Client: Which surface of the target, an archaeal Roadblock/LAMTOR2 domain-containing protein, does this nanobody cover?

Target: MLSIQWDKICTEMFKFDRRIRFAGILDNSGRKIAGGMKKGIASLEPQSEDLRLIANITIQLNTDQTWDKYFGRSQYTFIKREKLNILTFNLGNKLVLVSAEPDFTLQQAQDLRNQIVTNHSGSVA

Starting nanobody: QLQLVESGGGLVQAGGSMRLSCAASRNIELLWVGWHRQAPGKQRELVAKILFEYTLFADSVKGRFTISRDNTKNTVYLQMNSLKVEDTAVYYCAADDFYSNPRYWGQGTQVTVSS

A model of the two together, with the target as the first chain:
């Protein structure tokens, strides 16, 4: 998969809603291959704490994969916090990670995922 | 921009132990740093990596290998125990900056496990 395609997908996600703070594409080892923080947005916490959160998500998703043979692949997760919401979903063999303002709703997260999957799943296969 | 130098490889008997070191040319506290290996005729595969207290291991080495780091020395260590002939490979140190795309690689160190 070309990195240019992944960069365009991240740009599309940022255009979807102004409340998106981070949109990135990760491989299964947690390496970011495209995207990142929205231009001009400061982190809510020190950079090291952002990295801790991302590392924790990576470890959890690696552990969760052991269940795929029983329950199938995870489709998406949405975590609602007082100051930040986090959406993850698969696109091809990559993980999409999105963070957004707390008023970014579950419905908006589902709409974003559906748009990205519909527009790109055939091209990233 | 970031240089990685491996040391500690060599020849070891099956069932034995070996410790690899990866010295970095600058601070690595905010980087995933770890080890990949490549056996003859195979693709390079992740062995282990560490960022802060978080570690990630290939299934084939879980329980036998441990990874640690010393940020004051910009060094990451791979302790390999209960070595098997199948662990024979060139071991490469690698570092990933989450905020940039290029992965940095060391030159590799040979580990040979004899039966």
């Amino acid at each position: 998969m070309l990195s240019i395609q992944w960069d365009k997908i991240c740009t599309e996600m940022f255009k979807f809603d102004r409340r998106i703070r981070f949109a990135g594409i990760l491989d299964n080892s947690g390496r970011k291959i495209a995207g990142g923080m929205k231009k001009g947005i400061a982190s809510l916490e020190p950079q090291s704490e952002d990295l801790r959160l991302i590392a924790n998500i990576t470890i959890q998703l690696n552990t969760d994969q052991t269940w795929d043979k029983y329950f199938g692949r995870s489709q998406y997760t949405f975590i609602k916090r007082e100051k930040l919401n986090i959406l993850t979903f698969n696109l091809g063999n990559k993980l999409v990670l999105v963070s957004a303002e707390p008023d970014f709703t579950l419905q908006q997260a589902q709409d974003l995922r559906n748009q990205i999957v519909t527009n790109h799943s055939g091209s990233v296969a | 921009q970031l240089q990685l130098v491996e040391s500690g490889g060599g020849l070891v008997q099956a069932g034995g132990s070996m410790r690899l070191s990866c010295a970095a040319s600058r601070n690595i506290e905010l980087l995933w740093v770890g080890w990949h290996r490549q056996a003859p005729g195979k693709q390079r595969e992740l062995v282990a990596k560490i960022l802060f207290e978080y570690t990630l291991f290939a299934d084939s080495v879980k329980g036998r290998f441990t990874i640690s780091r010393d940020n004051t020395k910009n060094t990451v260590y791979l302790q390999m125990n209960s070595l098997k002939v199948e662990d024979t490979a060139v071991y490469y140190c690698a570092a990933d900056d989450f905020y940039s795309n290029p992965r940095y690689w060391g030159q590799g160190t040979q580990v040979t496990v004899s039966s």

Consultant: It covers a helical face, from target Gln47 to Asn62, a neighbouring loop around Ser29 to Lys32, and the strand residues Phe22 and Leu26. Numbering is sequential along each chain, with no antibody scheme. Every structure and outcome here is predicted, and none is measured. Each step is compared with the reference, the best design so far.

Client: The first step is Leu56→Lys/Asn101→Asp. In the binder, CDR2 Leu56 rests against target Ile59 and Asn62, and the backbone of CDR3 Asn101 hydrogen-bonds to target Arg31. What is the expected effect?

Consultant: It is expected to diminish binding greatly. No reliable binding position emerges. A charge beside target Ile59 may be costly, but the two swaps cannot be separated.

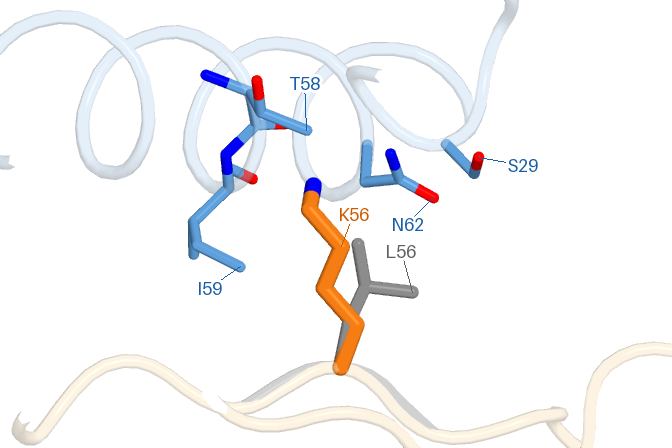
Leu56→Lys overlaid on the reference pose, with the old side chain gray, the new one orange, and target Ser29, Thr58, Ile59 and Asn62 blue. Throughout, dashed lines are the polar contacts of just the one model drawn; the description keeps to bonds found in a majority of the models.

Client: Binder Phe98, in CDR3, contacts target Phe22, Leu26, Lys32, Leu51 and Ile54, and its backbone hydrogen-bonds to Lys32. Is Phe98→Trp favourable?

Consultant: It is predicted to be neutral, so the reference stays. Tryptophan touches the same residues without the hydrogen bond, suggesting that this largely hydrophobic pocket accepts either ring.

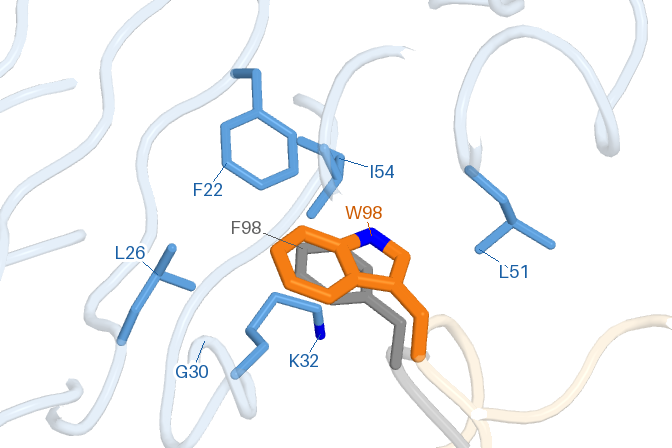
Phe98→Trp among target Phe22, Leu26, Lys32, Leu51 and Ile54.

Client: Binder Pro102, in CDR3, only grazes target Arg31. How would you describe the impact of Pro102→Lys?

Consultant: Positive, the prediction says, and this becomes the reference. Lysine makes no lasting target contact, but binder Tyr99 gains a hydrogen bond to the target Gln47 backbone, and binder Asn101 meets target Lys32. Removing proline's constraint may let the loop settle better.

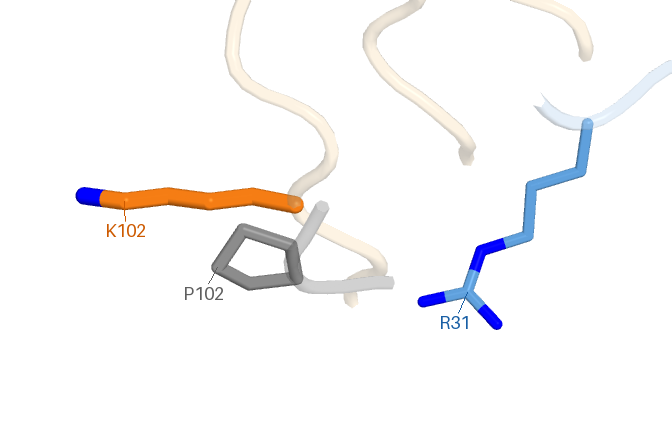
Pro102→Lys near target Arg31.

Client: Binder Glu53, in CDR2, forms a salt bridge with target Arg52. Does Glu53→Trp gain or lose affinity?

Consultant: It loses predicted affinity and is dropped. Tryptophan only brushes the arginine, probably too little to repay the lost charge pair.

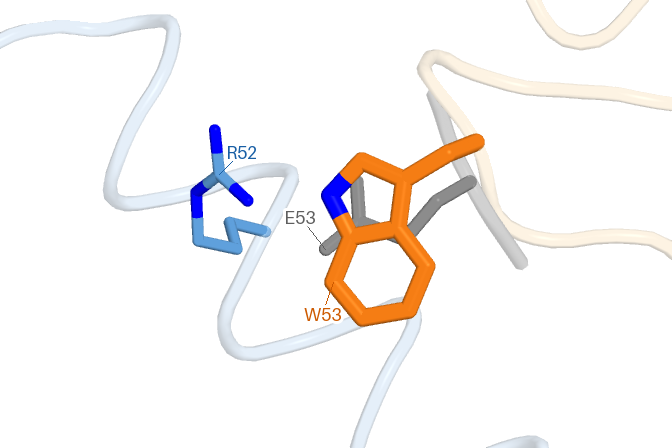
Glu53→Trp beside target Arg52.

Client: Binder Phe98 now touches target Phe22, Lys32, Leu51 and Ile54. What should Phe98→Val do?

Consultant: It is expected to diminish binding. Valine keeps the backbone hydrogen bond and touches target Lys32 and Leu51, but misses Phe22 and Ile54. It seems too small for the pocket.

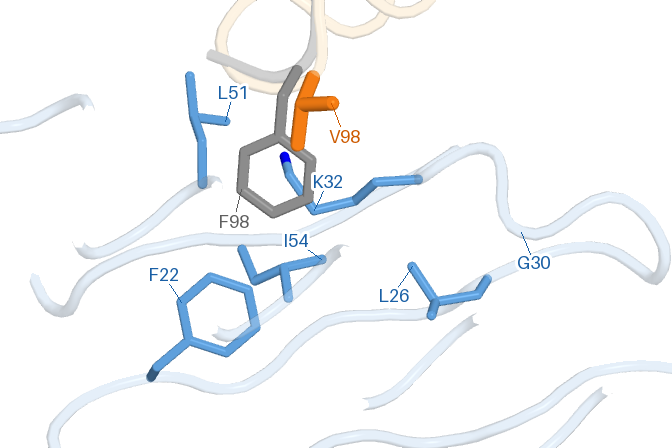
Phe98→Val with target Phe22, Lys32, Leu51 and Ile54.

Client: From those same contacts, is Phe98→Trp favourable with binder Lys102 present?

Consultant: Yes, it is predicted to be favourable, and it joins the reference. Tryptophan retains the backbone hydrogen bond this time and adds target Leu26 and Leu97. Binder Tyr99 gains a hydrogen bond to target Asp50, and binder Asn101 one to the target Gly35 backbone. Since this swap is neutral with Pro102, the altered loop may accommodate the larger ring better.

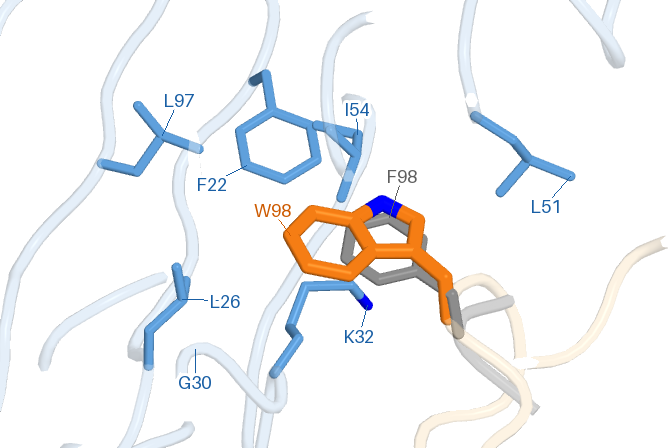
Phe98→Trp among target Phe22, Leu26, Lys32, Leu51, Ile54 and Leu97.

Client: Binder Trp32, in CDR1, lies against target Ala55 and Thr58, and binder Phe52, in CDR2, against target Leu51 and Arg52. What is the impact of Trp32→Phe/Phe52→Ile?

Consultant: Positive, as modelled, and both swaps carry forward. Phe32 contacts target Gly30, Leu51 and Ile54 instead, while Ile52 keeps its predecessor's partners. The binder's own Leu51 reaches target Thr58, and its Lys49 gains a hydrogen bond to target Ser29. Smaller side chains may fit more snugly, though neither swap can take sole credit.

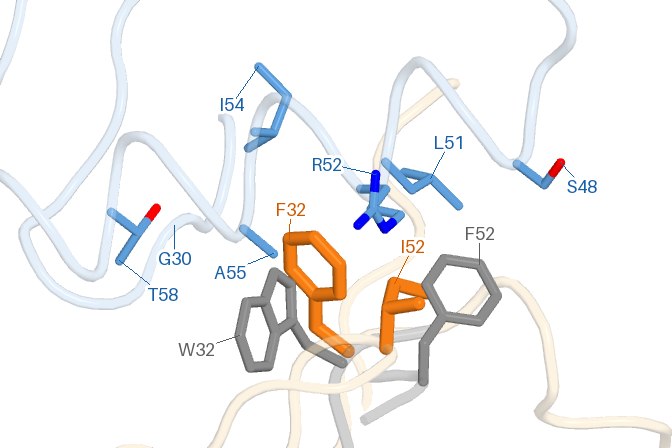
Trp32→Phe/Phe52→Ile with target Gly30, Leu51, Arg52, Ile54, Ala55 and Thr58.

Client: Binder Asp96, in CDR3, forms a salt bridge with target Arg31, while binder Asn101 hydrogen-bonds to target Lys32 and the Gly35 backbone. Does Asp96→Val/Asn101→Ile gain or lose affinity?

Consultant: It loses a great deal of predicted affinity. Valine still touches Arg31, and isoleucine lies along target Lys32, Ile33 and Ala34. Hydrophobic contact apparently cannot replace the polar bonds, though each swap's share is unclear.

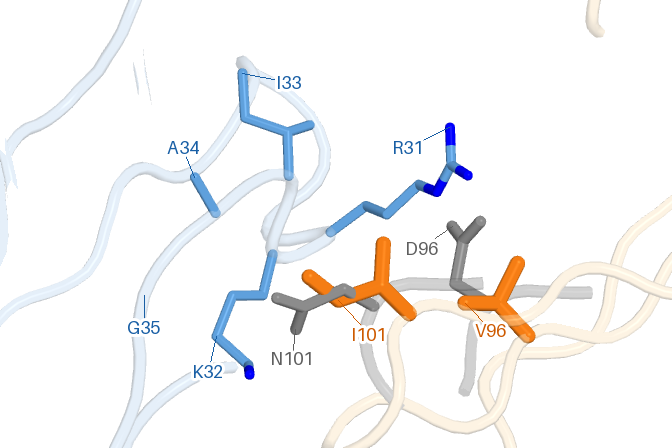
Asp96→Val/Asn101→Ile along target Arg31 to Gly35.

Client: What is expected from Asp96→Thr alone, at that salt bridge with target Arg31?

Consultant: Binding is expected to fall sharply. Threonine hardly reaches the arginine, the nanobody shifts, and binder Phe32 leaves target Leu51 and Ile54. The charge pair may hold the wider interface in position.

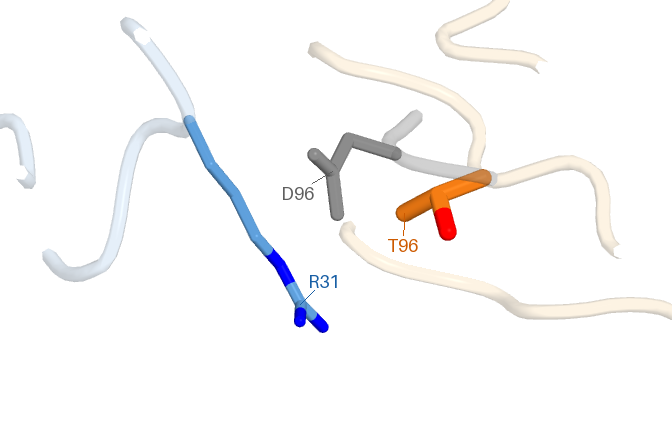
Asp96→Thr beside target Arg31.

Client: Binder Leu30, in CDR1, touches target Ser48 and Leu51. Is Leu30→Asp/Asp96→Leu, which also changes the partner of target Arg31, favourable?

Consultant: No, it is predicted to be very unfavourable. Asp30 only skims target Leu51, and Leu96 touches Arg31 without pairing with its charge. The missing salt bridge could explain this, so the cost of Asp30 is unknown.

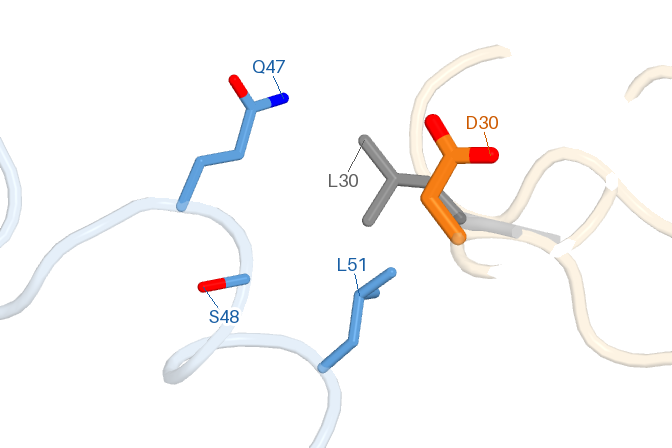
Leu30→Asp near target Gln47, Ser48 and Leu51.

Client: And the impact of Leu30→Phe, at that contact with target Ser48 and Leu51?

Consultant: Negligible, by the prediction, so leucine stays. The ring touches the same residues, and its extra bulk seems to add nothing.

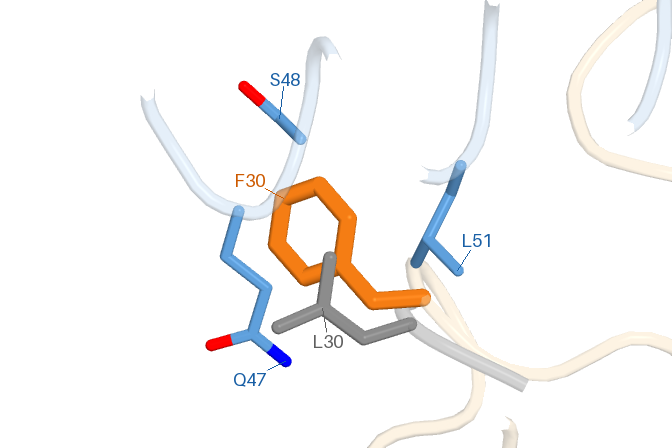
Leu30→Phe near target Gln47, Ser48 and Leu51.

Client: Binder Ile52 sits against target Leu51 and Arg52. Does Ile52→Asp gain or lose affinity?

Consultant: Neither; predicted affinity is roughly conserved, and the reference stands. Aspartate loses target Leu51 but still touches Arg52. Attraction to the arginine might offset the lost packing, although no salt bridge appears.

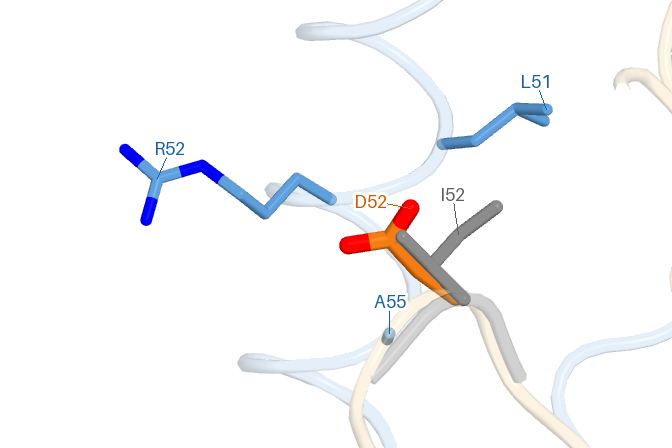
Ile52→Asp with target Leu51, Arg52 and Ala55.

Client: Binder Phe32 contacts target Gly30, Leu51 and Ile54. What effect should Phe32→Asp have?

Consultant: It is expected to weaken binding severely. Aspartate gives up those contacts and merely grazes target Arg31, while binder Lys49 loses a hydrogen bond to target Ser29. A short, charged side chain probably suits this nonpolar patch poorly.

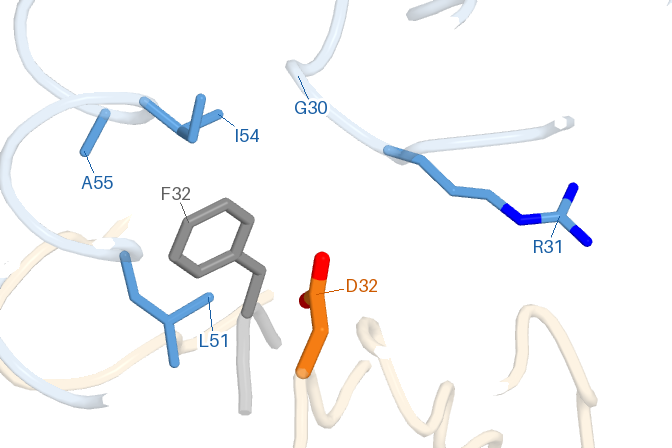
Phe32→Asp with target Gly30, Arg31, Leu51 and Ile54.

Client: Binder Tyr99, in CDR3, touches target Gln47 and Leu51 and hydrogen-bonds to Asp50 and the Gln47 backbone. Is Phe32→Asp/Tyr99→Ile favourable?

Consultant: No, it is predicted to be strongly unfavourable, and the nanobody cannot be placed with confidence. Asp32 is already damaging alone, so this says little about isoleucine.

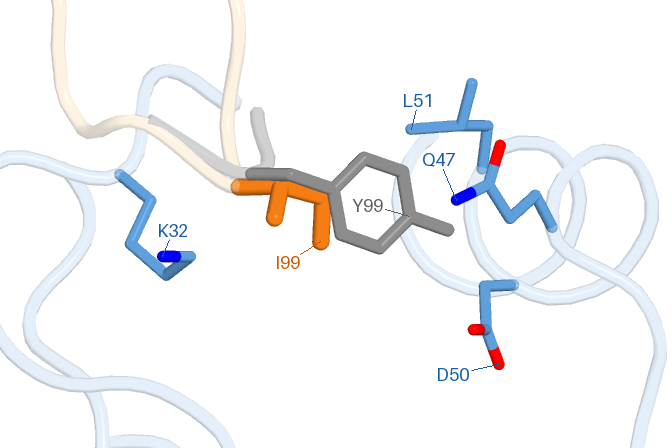
Tyr99→Ile overlaid on the reference pose, with target Lys32, Gln47, Asp50 and Leu51.

Client: How would you describe Asp96→Ala, at the salt bridge with target Arg31?

Consultant: Strongly negative, as computed. Alanine has no stable target contact, and binder Phe32 again loses target Leu51 and Ile54. As with threonine, this suggests that the aspartate acts as an anchor.

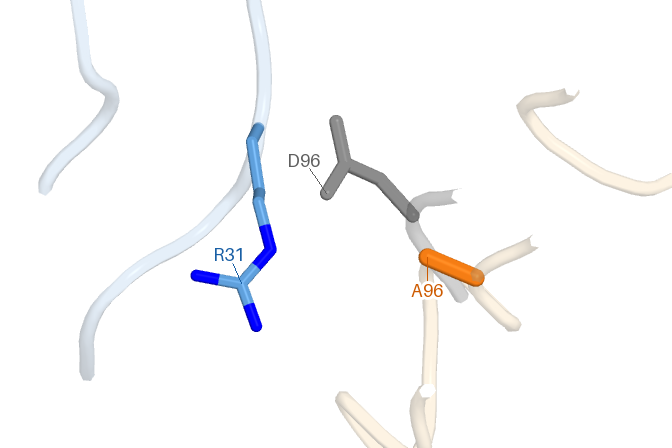
Asp96→Ala beside target Arg31.

Client: Does Phe32→Val, replacing the ring against target Gly30, Leu51 and Ile54, gain or lose affinity?

Consultant: It loses predicted affinity heavily. Valine holds no steady contact, and binder Leu51 and Leu56 part from target Thr58 and Ile59, respectively. Being hydrophobic seems insufficient here without the reach of a ring.

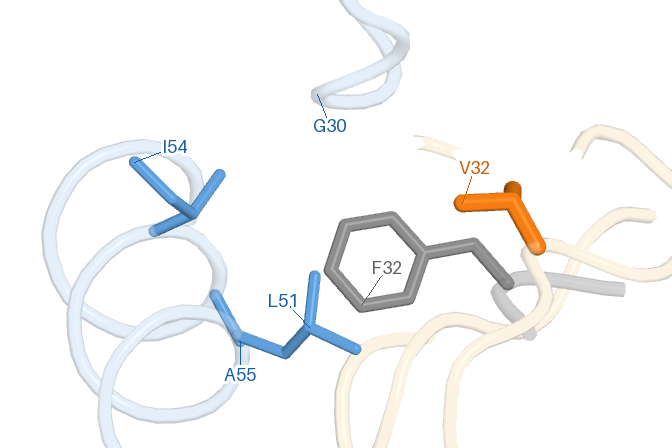
Phe32→Val with target Gly30, Leu51, Ile54 and Ala55.

Client: Binder Asp96 pairs with target Arg31, and binder Tyr99 hydrogen-bonds to target Gln47 and Asp50. What is expected of Asp96→Gly/Tyr99→Phe?

Consultant: Much weaker binding is expected. Glycine loses the arginine, while Phe99 touches target Gln47, Asp50 and Leu51 without hydrogen bonds. The lost salt bridge is probably enough to explain it, leaving the value of tyrosine's hydroxyl unsettled.

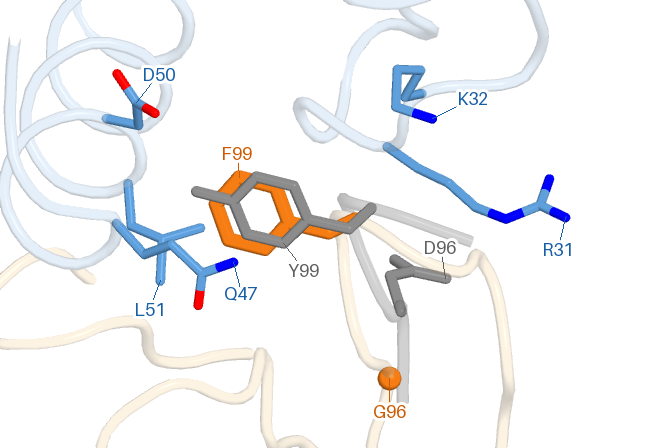
Asp96→Gly/Tyr99→Phe with target Arg31, Gln47, Asp50 and Leu51.

Client: Binder Trp98 contacts target Phe22, Leu26, Lys32, Leu51 and Ile54, and its backbone hydrogen-bonds to Lys32. Is Trp98→Phe favourable?

Consultant: Yes, the prediction is favourable, and this becomes the reference. The contacts are unchanged, so they do not explain the gain. The swaps at binder positions 32 and 52 may have changed which ring fits best.

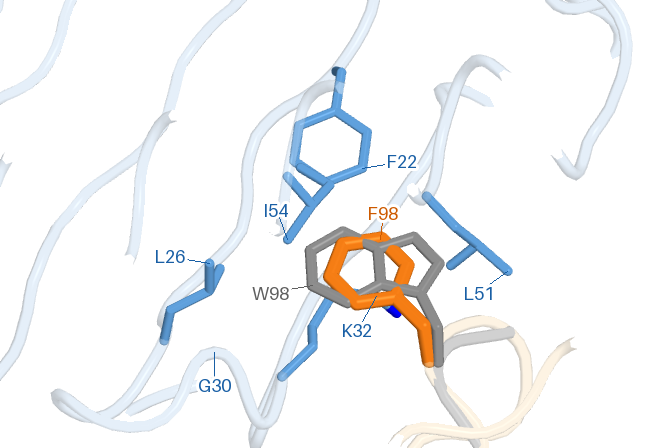
Trp98→Phe among target Phe22, Leu26, Lys32, Leu51 and Ile54.

Client: Which design is best overall?

Consultant: The one carrying Trp32→Phe/Phe52→Ile/Pro102→Lys, with position 98 back at phenylalanine. It is predicted to be far better than the start, with a confidently modelled interface.

Its sequence: QLQLVESGGGLVQAGGSMRLSCAASRNIELLFVGWHRQAPGKQRELVAKILIEYTLFADSVKGRFTISRDNTKNTVYLQMNSLKVEDTAVYYCAADDFYSNKRYWGQGTQVTVSS

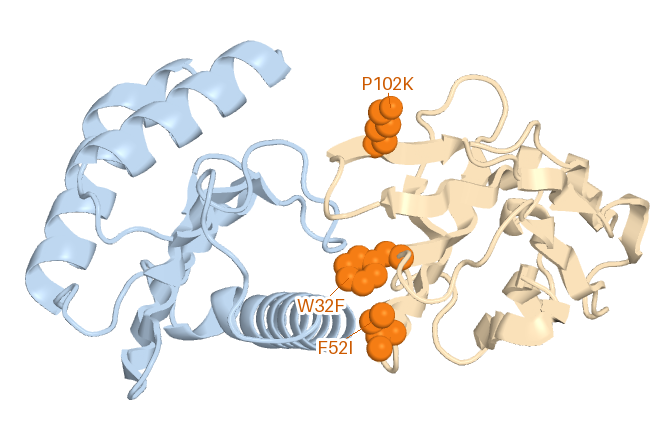
The whole final complex, with the target pale blue, the binder pale orange, and the side chains that differ from the start as orange spheres.

Client: What does this target want from a binder?

Consultant: The predictions favour aspartate at binder position 96, paired with target Arg31; every variant lacking it fares far worse. They favour phenylalanine at binder position 32, against target Gly30, Leu51 and Ile54, and an aromatic ring at 98, in the pocket by target Phe22 and Leu26. Which ring is better there depends on the rest of the binder.

They also favour binder Glu53 opposite target Arg52, and lysine over proline at binder position 102, probably for the loop's shape. Binder Lys49, Tyr54, Leu56, Tyr99 and Asn101 add contacts, though no step isolates their worth. There is some freedom at binder position 30, which accepts leucine or phenylalanine, and at 52, which accepts isoleucine or aspartate.

On the binder, the predictions argue against uncharged replacements for Asp96, tryptophan in place of Glu53, and small side chains at 32 or 98, even hydrophobic ones.